User: The target is a type II toxin-antitoxin system RelE/ParE family toxin from Pseudomonadota.

Target sequence: MYEVVATPAFKLCLDRLICFLKTKYSPRKAQAIKSKIKKKLATNLPENPHIAPISNRLIELGIKDFRQYPVDKHNMVFYRINEDKKQLVLLAVMDSRQNIQKLLLEVMLLS

Starting minibinder: SEQEEKEKKFFQRAGRKLDKKRKELLKRAKDKEKVSELVIVVKLALFMGLAQGGSLDELEELVEEGKELFEGIVERQ

Co-folded model of the target and the binder:
């Protein structure tokens, strides 16, 4: 069983995602999605860190730095596996419809 | 396709620029893990930007902005 470790960047991303979802849907829906994300990160992912197939796009781009885990159609978690420490390092979480450039600037400036 | 090959070449070049910048910053950084994590955050932002259909010119600007932000973070340490 892997230990889940959240980075400061992930925590900030999650806060921004919840704000986005509240505006996009409602506070109730945003909370439901937040709960779904936390449940999957607390159970499914630690039990099987390789649960999501490596996307063909990550393979095509040669990306080895992180993996992606789709929680649903829009919400994606990014993480890396530290095999030596048996840790899942949570790097970011976002909705595919968010302004990525704005989110990155916020993460970099406030981290 | 031709567009897919352009995106692949762009991402590989951007990745090399970011890895080079990370290596330079790690010589000066007090919190080396933070620098390494934030470089990965820029890479995943580029990945998502490509997935959203972002222009390669705009994504190149994101690479350069990321490098400048890394400098600021190291200086504030």
């Amino acid at each position: 069983m892997y230990e889940v470790v959240a980075t400061p960047a992930f925590k900030l991303c999650l806060d921004r995602l919840i704000c986005f979802l509240k505006t996009k849907y409602s506070p109730r829906k945003a909370q439901a999605i937040k709960s779904k994300i936390k449940k999957k990160l607390a159970t499914n992912l630690p039990e099987n860190p390789h649960i999501a197939p490596i996307s063909n796009r990550l393979i095509e781009l040669g990306i080895k730095d992180f993996r992606q885990y789709p929680v649903d159609k829009h919400n994606m978690v990014f993480y890396r596996i530290n095999e030596d420490k048996k840790q899942l390092v949570l790097l970011a979480v976002m909705d595919s419809r968010q302004n990525i450039q704005k989110l990155l600037l916020e993460v970099m400036l406030l981290s | 396709s031709e567009q897919e090959e352009k995106e692949k070449k762009f991402f590989q070049r951007a990745g090399r620029k970011l890895d080079k910048k990370r290596k330079e910053l790690l010589k000066r950084a007090k919190d080396k893990e933070k620098v390494s994590e934030l470089v990965i955050v820029v890479k995943l932002a580029l990945f998502m930007g490509l997935a959203q259909g972002g222009s390669l010119d705009e994504l190149e600007e994101l690479v350069e902005e990321g490098k400048e932000l890394f400098e600021g973070i190291v200086e504030r340490q």

All structures and changes in binding discussed here are predicted, not measured. What happens with F to L at position 70 and I to V at position 73 of the binder?

Expert: Predicted affinity increases greatly, and this candidate becomes the parent sequence. Both smaller side chains in helix 3 still rest against target M108. Nearby, binder E65 gains contact with target Q101, binder L69 reaches target L104, and binder R76 forms a hydrogen bond to the M108 backbone. Less bulk may let the helix settle closer, though neither replacement can be credited alone.

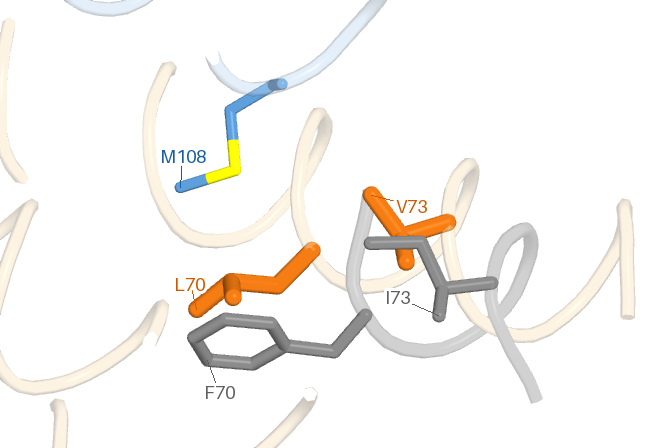
F to L at position 70 and I to V at position 73 beside target M108, with old side chains gray, new ones orange and target residues blue. In every panel, a dashed line is a polar contact in that particular model; the text goes by what most predictions agree on, which may be fewer bonds.

User: What about F to Y at position 11 with R to K at position 76?

Expert: This is a predicted loss, so the parent sequence stays. In helix 1, the ring at position 11 shifts from target R57 and L61 to L61 and I63. Binder K76 only grazes target L109 and lacks the backbone hydrogen bond, perhaps because lysine is shorter than arginine. Either change could be responsible.

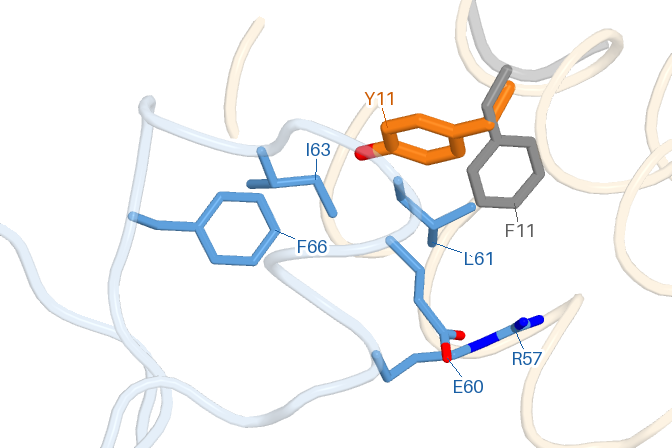
F to Y at position 11, with target R57, L61 and I63.

User: And V to Y at position 41 with Q to L at position 52?

Expert: The candidate is far inferior by the score. In helix 2, binder Y41 gains contacts with target A9, L91 and M108, but binder E37 loses contacts with target T7 and A9. Leucine at position 52 still meets target I100, yet cannot reproduce glutamine's hydrogen bonds to the backbone of target S96 and Q98. The lost polar contacts may outweigh the added packing.

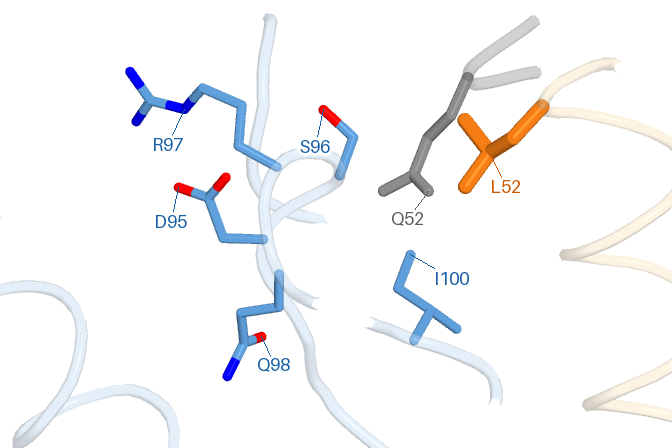
Q to L at position 52, near target S96, Q98 and I100.

User: How does K to N at position 8 fare with E to H at position 65?

Expert: Predicted affinity decreases. Binder position 8, in helix 1, trades contact with target E60 for a hydrogen bond to target R57, removing a positive charge near an acidic residue. Binder H65 loses glutamate's hydrogen bond to target Q101 and finds no lasting partner.

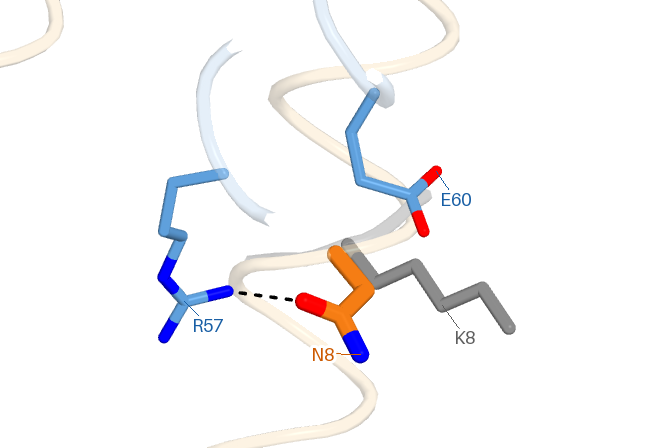
K to N at position 8, with target R57 and E60.

User: What about F to D at position 11 and Q to F at position 52?

Expert: The predicted loss is large. The binder cannot be placed reliably, so there are no new contacts to interpret. Plausibly, aspartate suits target L61 poorly, while phenylalanine cannot supply the hydrogen bonds to the target's S96 and Q98 loop.

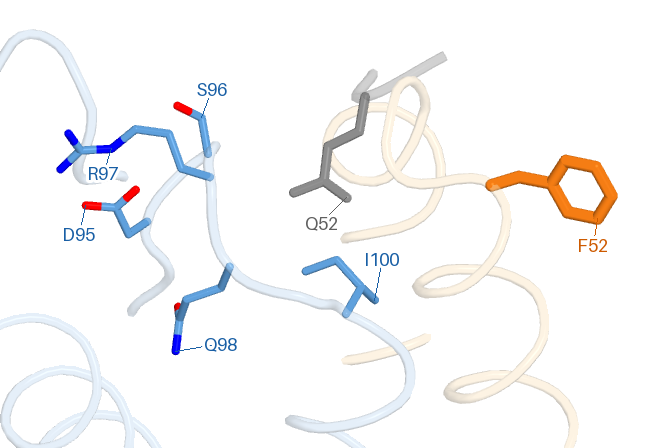
Q to F at position 52, overlaid on the parent's pose near target S96, Q98 and I100.

User: And E to Q at position 7 with K to H at position 43?

Expert: Predicted affinity is about the same, and the parent sequence is kept. Binder Q7 holds target R57 through a hydrogen bond in place of a salt bridge. Binder H43, in helix 2, still lies against target L61 and I63 but loses the bond to the L61 backbone. Neither original charge appears essential.

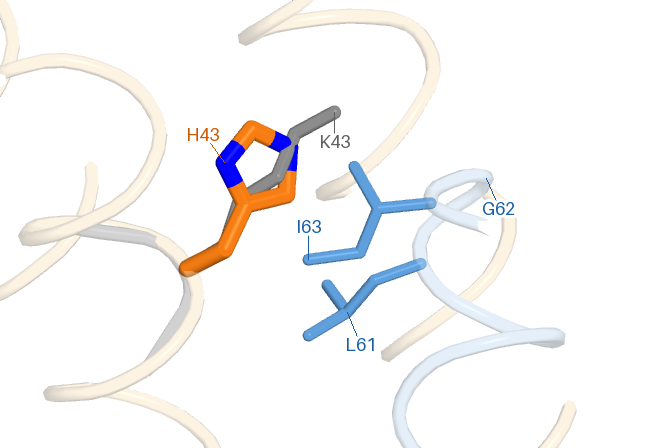
K to H at position 43, beside target L61, G62 and I63.

User: What does F to Y at position 11 do alongside K to Q at position 34?

Expert: The candidate is level by the score and is not carried forward. Binder Y11 again meets target L61 and I63, while either residue at position 34 only brushes target S111. Since tyrosine is tolerated here, its earlier pairing probably suffered from losing binder R76.

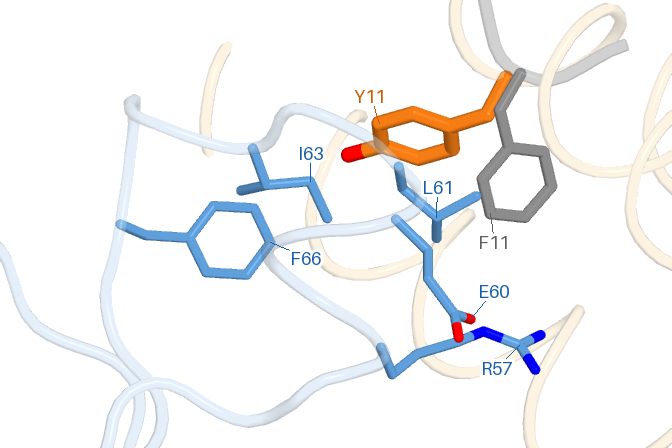
F to Y at position 11, among target R57, L61 and I63.

User: How about K to N at position 34 with Q to T at position 52?

Expert: Predicted affinity decreases sharply. Binder position 34 stays at the fringe, near target S111. Binder T52 touches target S96 but loses I100 and the backbone hydrogen bonds. Position 52 is the likelier cause: threonine is polar but apparently too short to reach as glutamine does.

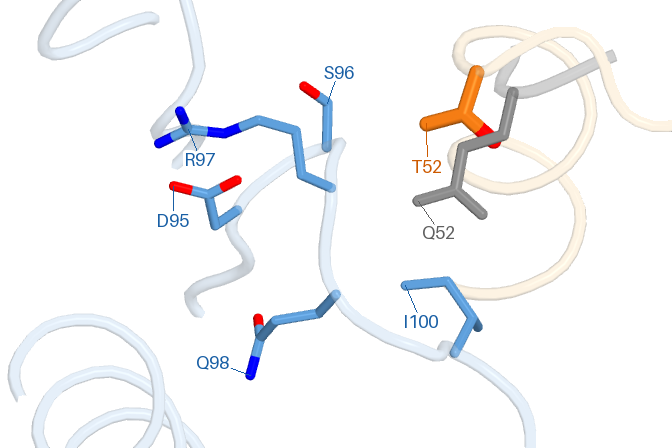
Q to T at position 52, with target S96, Q98 and I100.

User: And M to I at position 48 with R to N at position 76?

Expert: This candidate is inferior by the score. Binder I48, in helix 2, keeps target S96 and I100 but loses methionine's contacts with target F78 and M94. Binder N76 no longer bonds to the backbone of target M108. Both side chains have less reach, and their effects cannot be separated here.

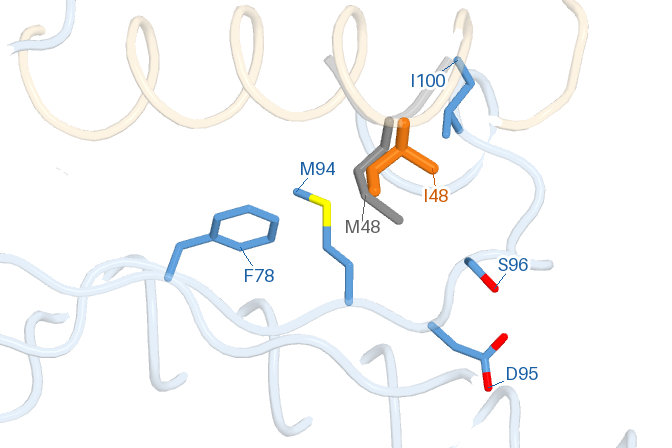
M to I at position 48, with target F78, M94, S96 and I100.

User: What follows from F to I at position 47 and E to R at position 65?

Expert: There is little predicted change, so the parent sequence stands. Binder I47, in helix 2, keeps target R57 and L58 and exchanges Q68 and F78 for L61. Binder R65 gives up target Q101 and only skims L105. Both the aromatic ring and the Q101 hydrogen bond seem dispensable.

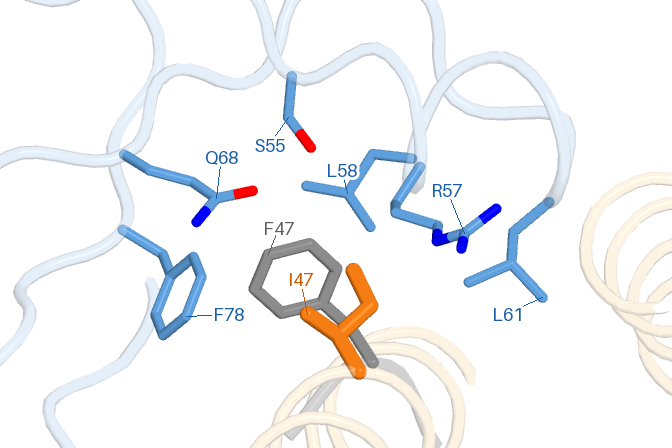
F to I at position 47, among target R57, L58, L61, Q68 and F78.

User: What if F to Y at position 11 accompanies E to R at position 65?

Expert: Predicted affinity holds steady, and neither replacement is kept. Binder Y11 sits against target L61 and I63, and binder R65 again loses target Q101. This tolerance suggests that the earlier loss with binder N8 and H65 comes from position 8, although histidine itself could be unfavorable.

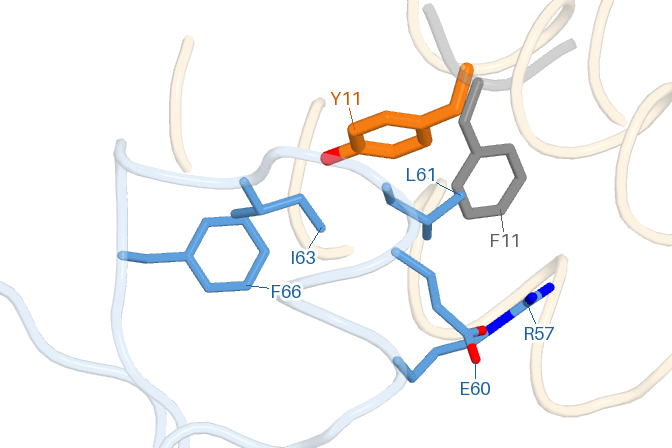
F to Y at position 11, near target R57, L61 and I63.

User: And F to I at position 11 with V to A at position 41?

Expert: That gives a large predicted loss. Binder I11 retains target R57 and L61 and adds E60, while binder A41 loses valine's light contacts with target A9 and V107. Elsewhere, binder E37 loses contacts with target T7 and A9. Helix 2 may sit less well, but these modest changes do not readily explain the size of the loss.

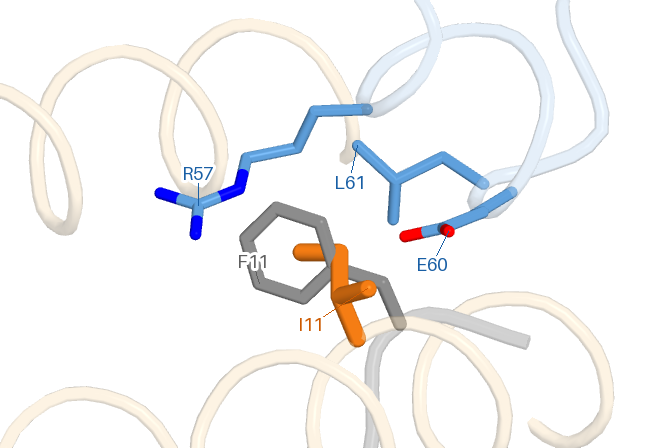
F to I at position 11, with target R57, E60 and L61.

User: What about L to I at position 44 with F to V at position 47?

Expert: The candidate is superior by the score and becomes the parent sequence, retaining L70 and V73. Binder I44 keeps target L58 and F78, leaves F66, and adds A92 and M94. Binder V47 keeps target R57 and L58 but releases Q68 and F78. Together, these compact branched side chains may fit helix 2 more snugly against the hydrophobic face of the target's strands.

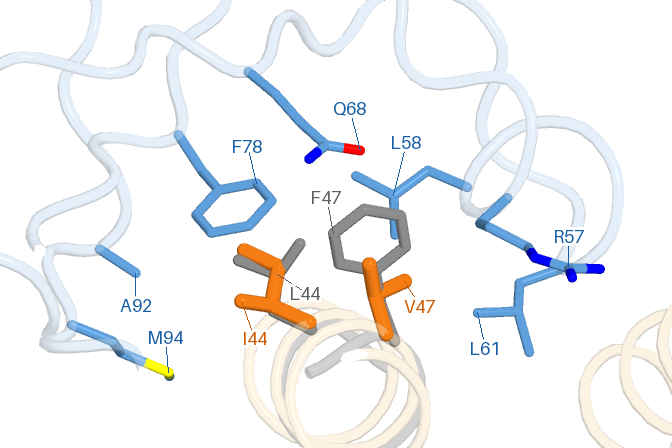
L to I at position 44 and F to V at position 47, with target R57, L58, F78, A92 and M94.

User: How does D to E at position 19 fare with K to A at position 43?

Expert: Predicted affinity is essentially unchanged, leaving the parent sequence in place. Binder position 19, in helix 1, loses a faint contact with target L61. Binder A43 lacks lysine's backbone hydrogen bond and only brushes target L58, L61 and I63, again suggesting that this lysine contributes little.

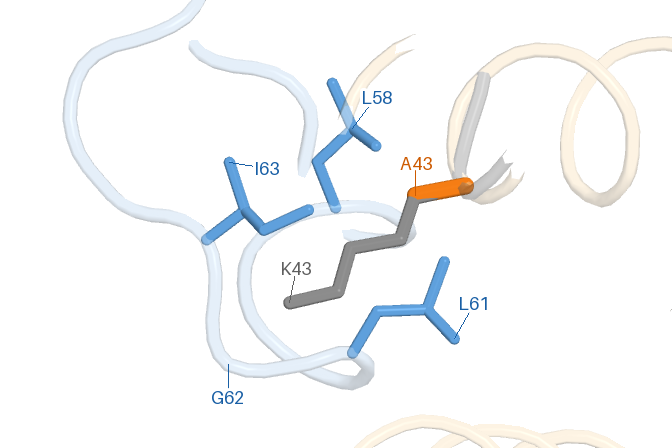
K to A at position 43, beside target L58, L61 and I63.

User: And A to G at position 14 with A to R at position 45?

Expert: The pair is far inferior by the score, and no reliable bound arrangement emerges. In the parent, binder A14 lightly touches target L61, and binder A45 lies near target M94 and I100. Glycine may destabilize helix 1, and a long, charged arginine may not fit that hydrophobic space.

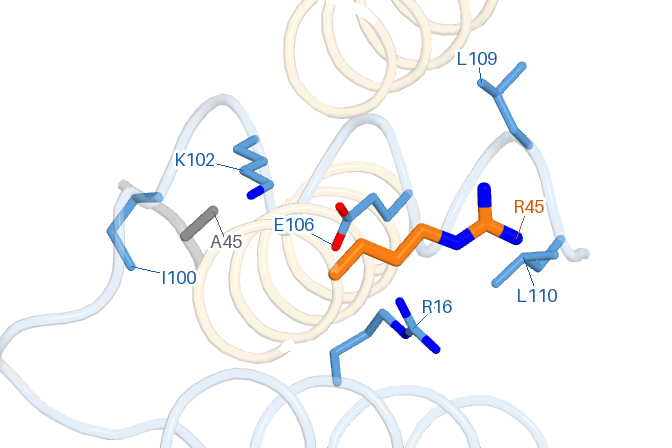
A to R at position 45, overlaid on the parent's pose with target I100, K102 and E106.

User: What happens with K to V at position 43 and Q to L at position 52?

Expert: Predicted affinity decreases steeply. The modelled complex is too uncertain to read contacts from. Binder position 43 tolerates histidine and alanine in other candidates, so suspicion falls on losing binder Q52 and its hydrogen bonds to the target backbone.

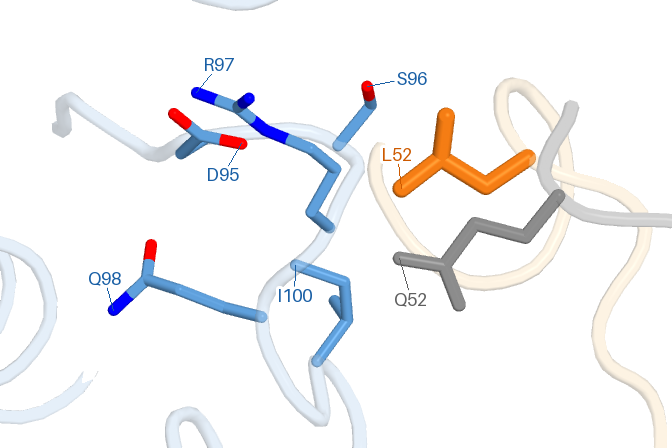
Q to L at position 52, beside target S96, Q98 and I100.

User: How about M to N at position 48 with E to T at position 65?

Expert: The result is a near tie by the score, and the parent sequence stays. Binder N48 preserves the contacts with target F78, M94 and I100, while binder T65 loses target Q101. Keeping those contacts may matter more at position 48 than being hydrophobic, or the earlier loss with isoleucine may mostly reflect position 76.

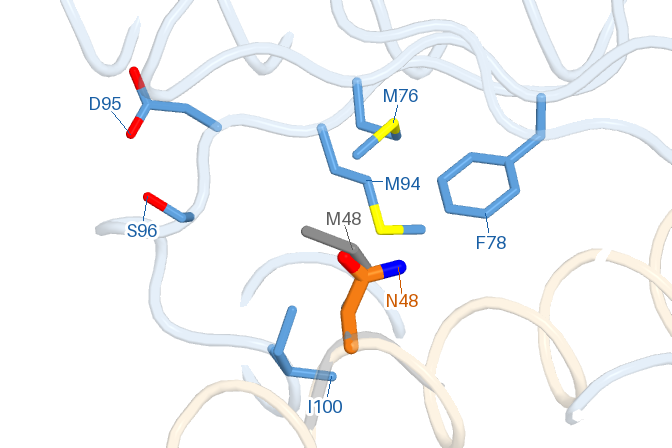
M to N at position 48, with target F78, M94 and I100.

User: And F to W at position 11 with V to L at position 42?

Expert: This is a predicted loss. Binder W11 keeps target R57 and L61 and adds E60, while binder K8 and Q12 lose their contacts with that glutamate. Binder L42, in helix 2, meets target L104 as valine does. Extra bulk may disturb the fit, but the contacts do not settle the cause.

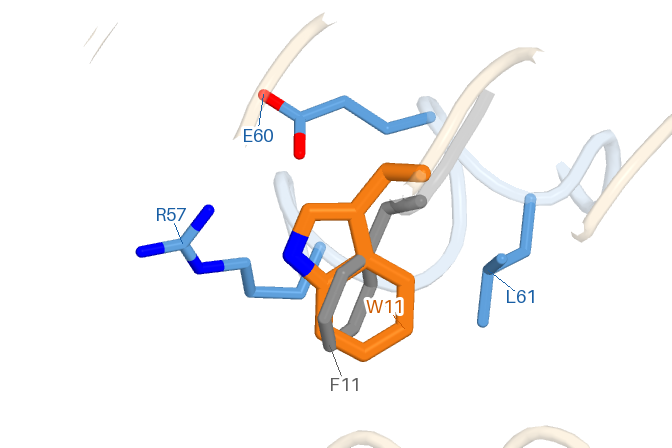
F to W at position 11, with target R57, E60 and L61.

User: Which design is best overall?

Expert: It is the one carrying I44, V47, L70 and V73, with a confidently modelled interface and a large predicted gain over the start.

Its sequence: SEQEEKEKKFFQRAGRKLDKKRKELLKRAKDKEKVSELVIVVKIALVMGLAQGGSLDELEELVEEGKELLEGVVERQ

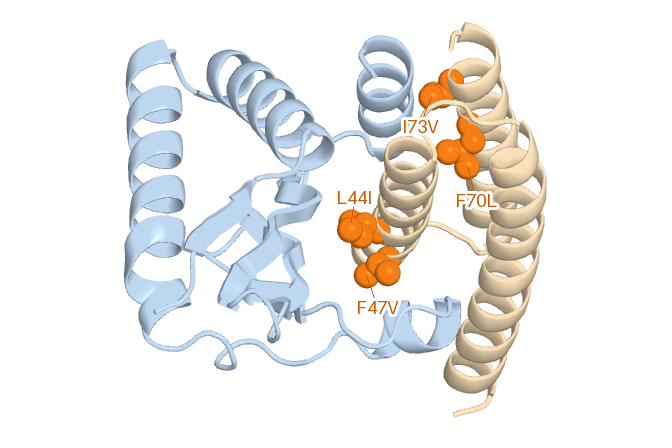
The whole final complex, with the target pale blue, the binder pale orange and side chains that differ from the start as orange spheres.

User: What does this target want from a binder?

Expert: The predictions favor compact aliphatic side chains on its hydrophobic surface: binder I44 and V47 over the patch around target L58, F78, A92 and M94, and binder L70 and V73 around target M108. The evidence supports each pair as a unit.

They also favor long hydrogen-bond donors that reach the target backbone, chiefly binder Q52 at target S96 and Q98, and probably binder R76 at target M108. Every candidate replacing either shows a predicted loss, though always alongside another replacement. Binder position 11 accepts phenylalanine or tyrosine against target L61, and position 48 accepts methionine or asparagine near target F78 and M94. Binder positions 7, 19, 34, 43 and 65 each tolerate some change.

Above all, the predictions argue against a shorter or nonpolar residue at position 52. Less certainly, they favor keeping binder K8 and V41, and avoiding aspartate or isoleucine at position 11, added bulk at positions 11 and 42 together, and glycine at position 14 with arginine at position 45.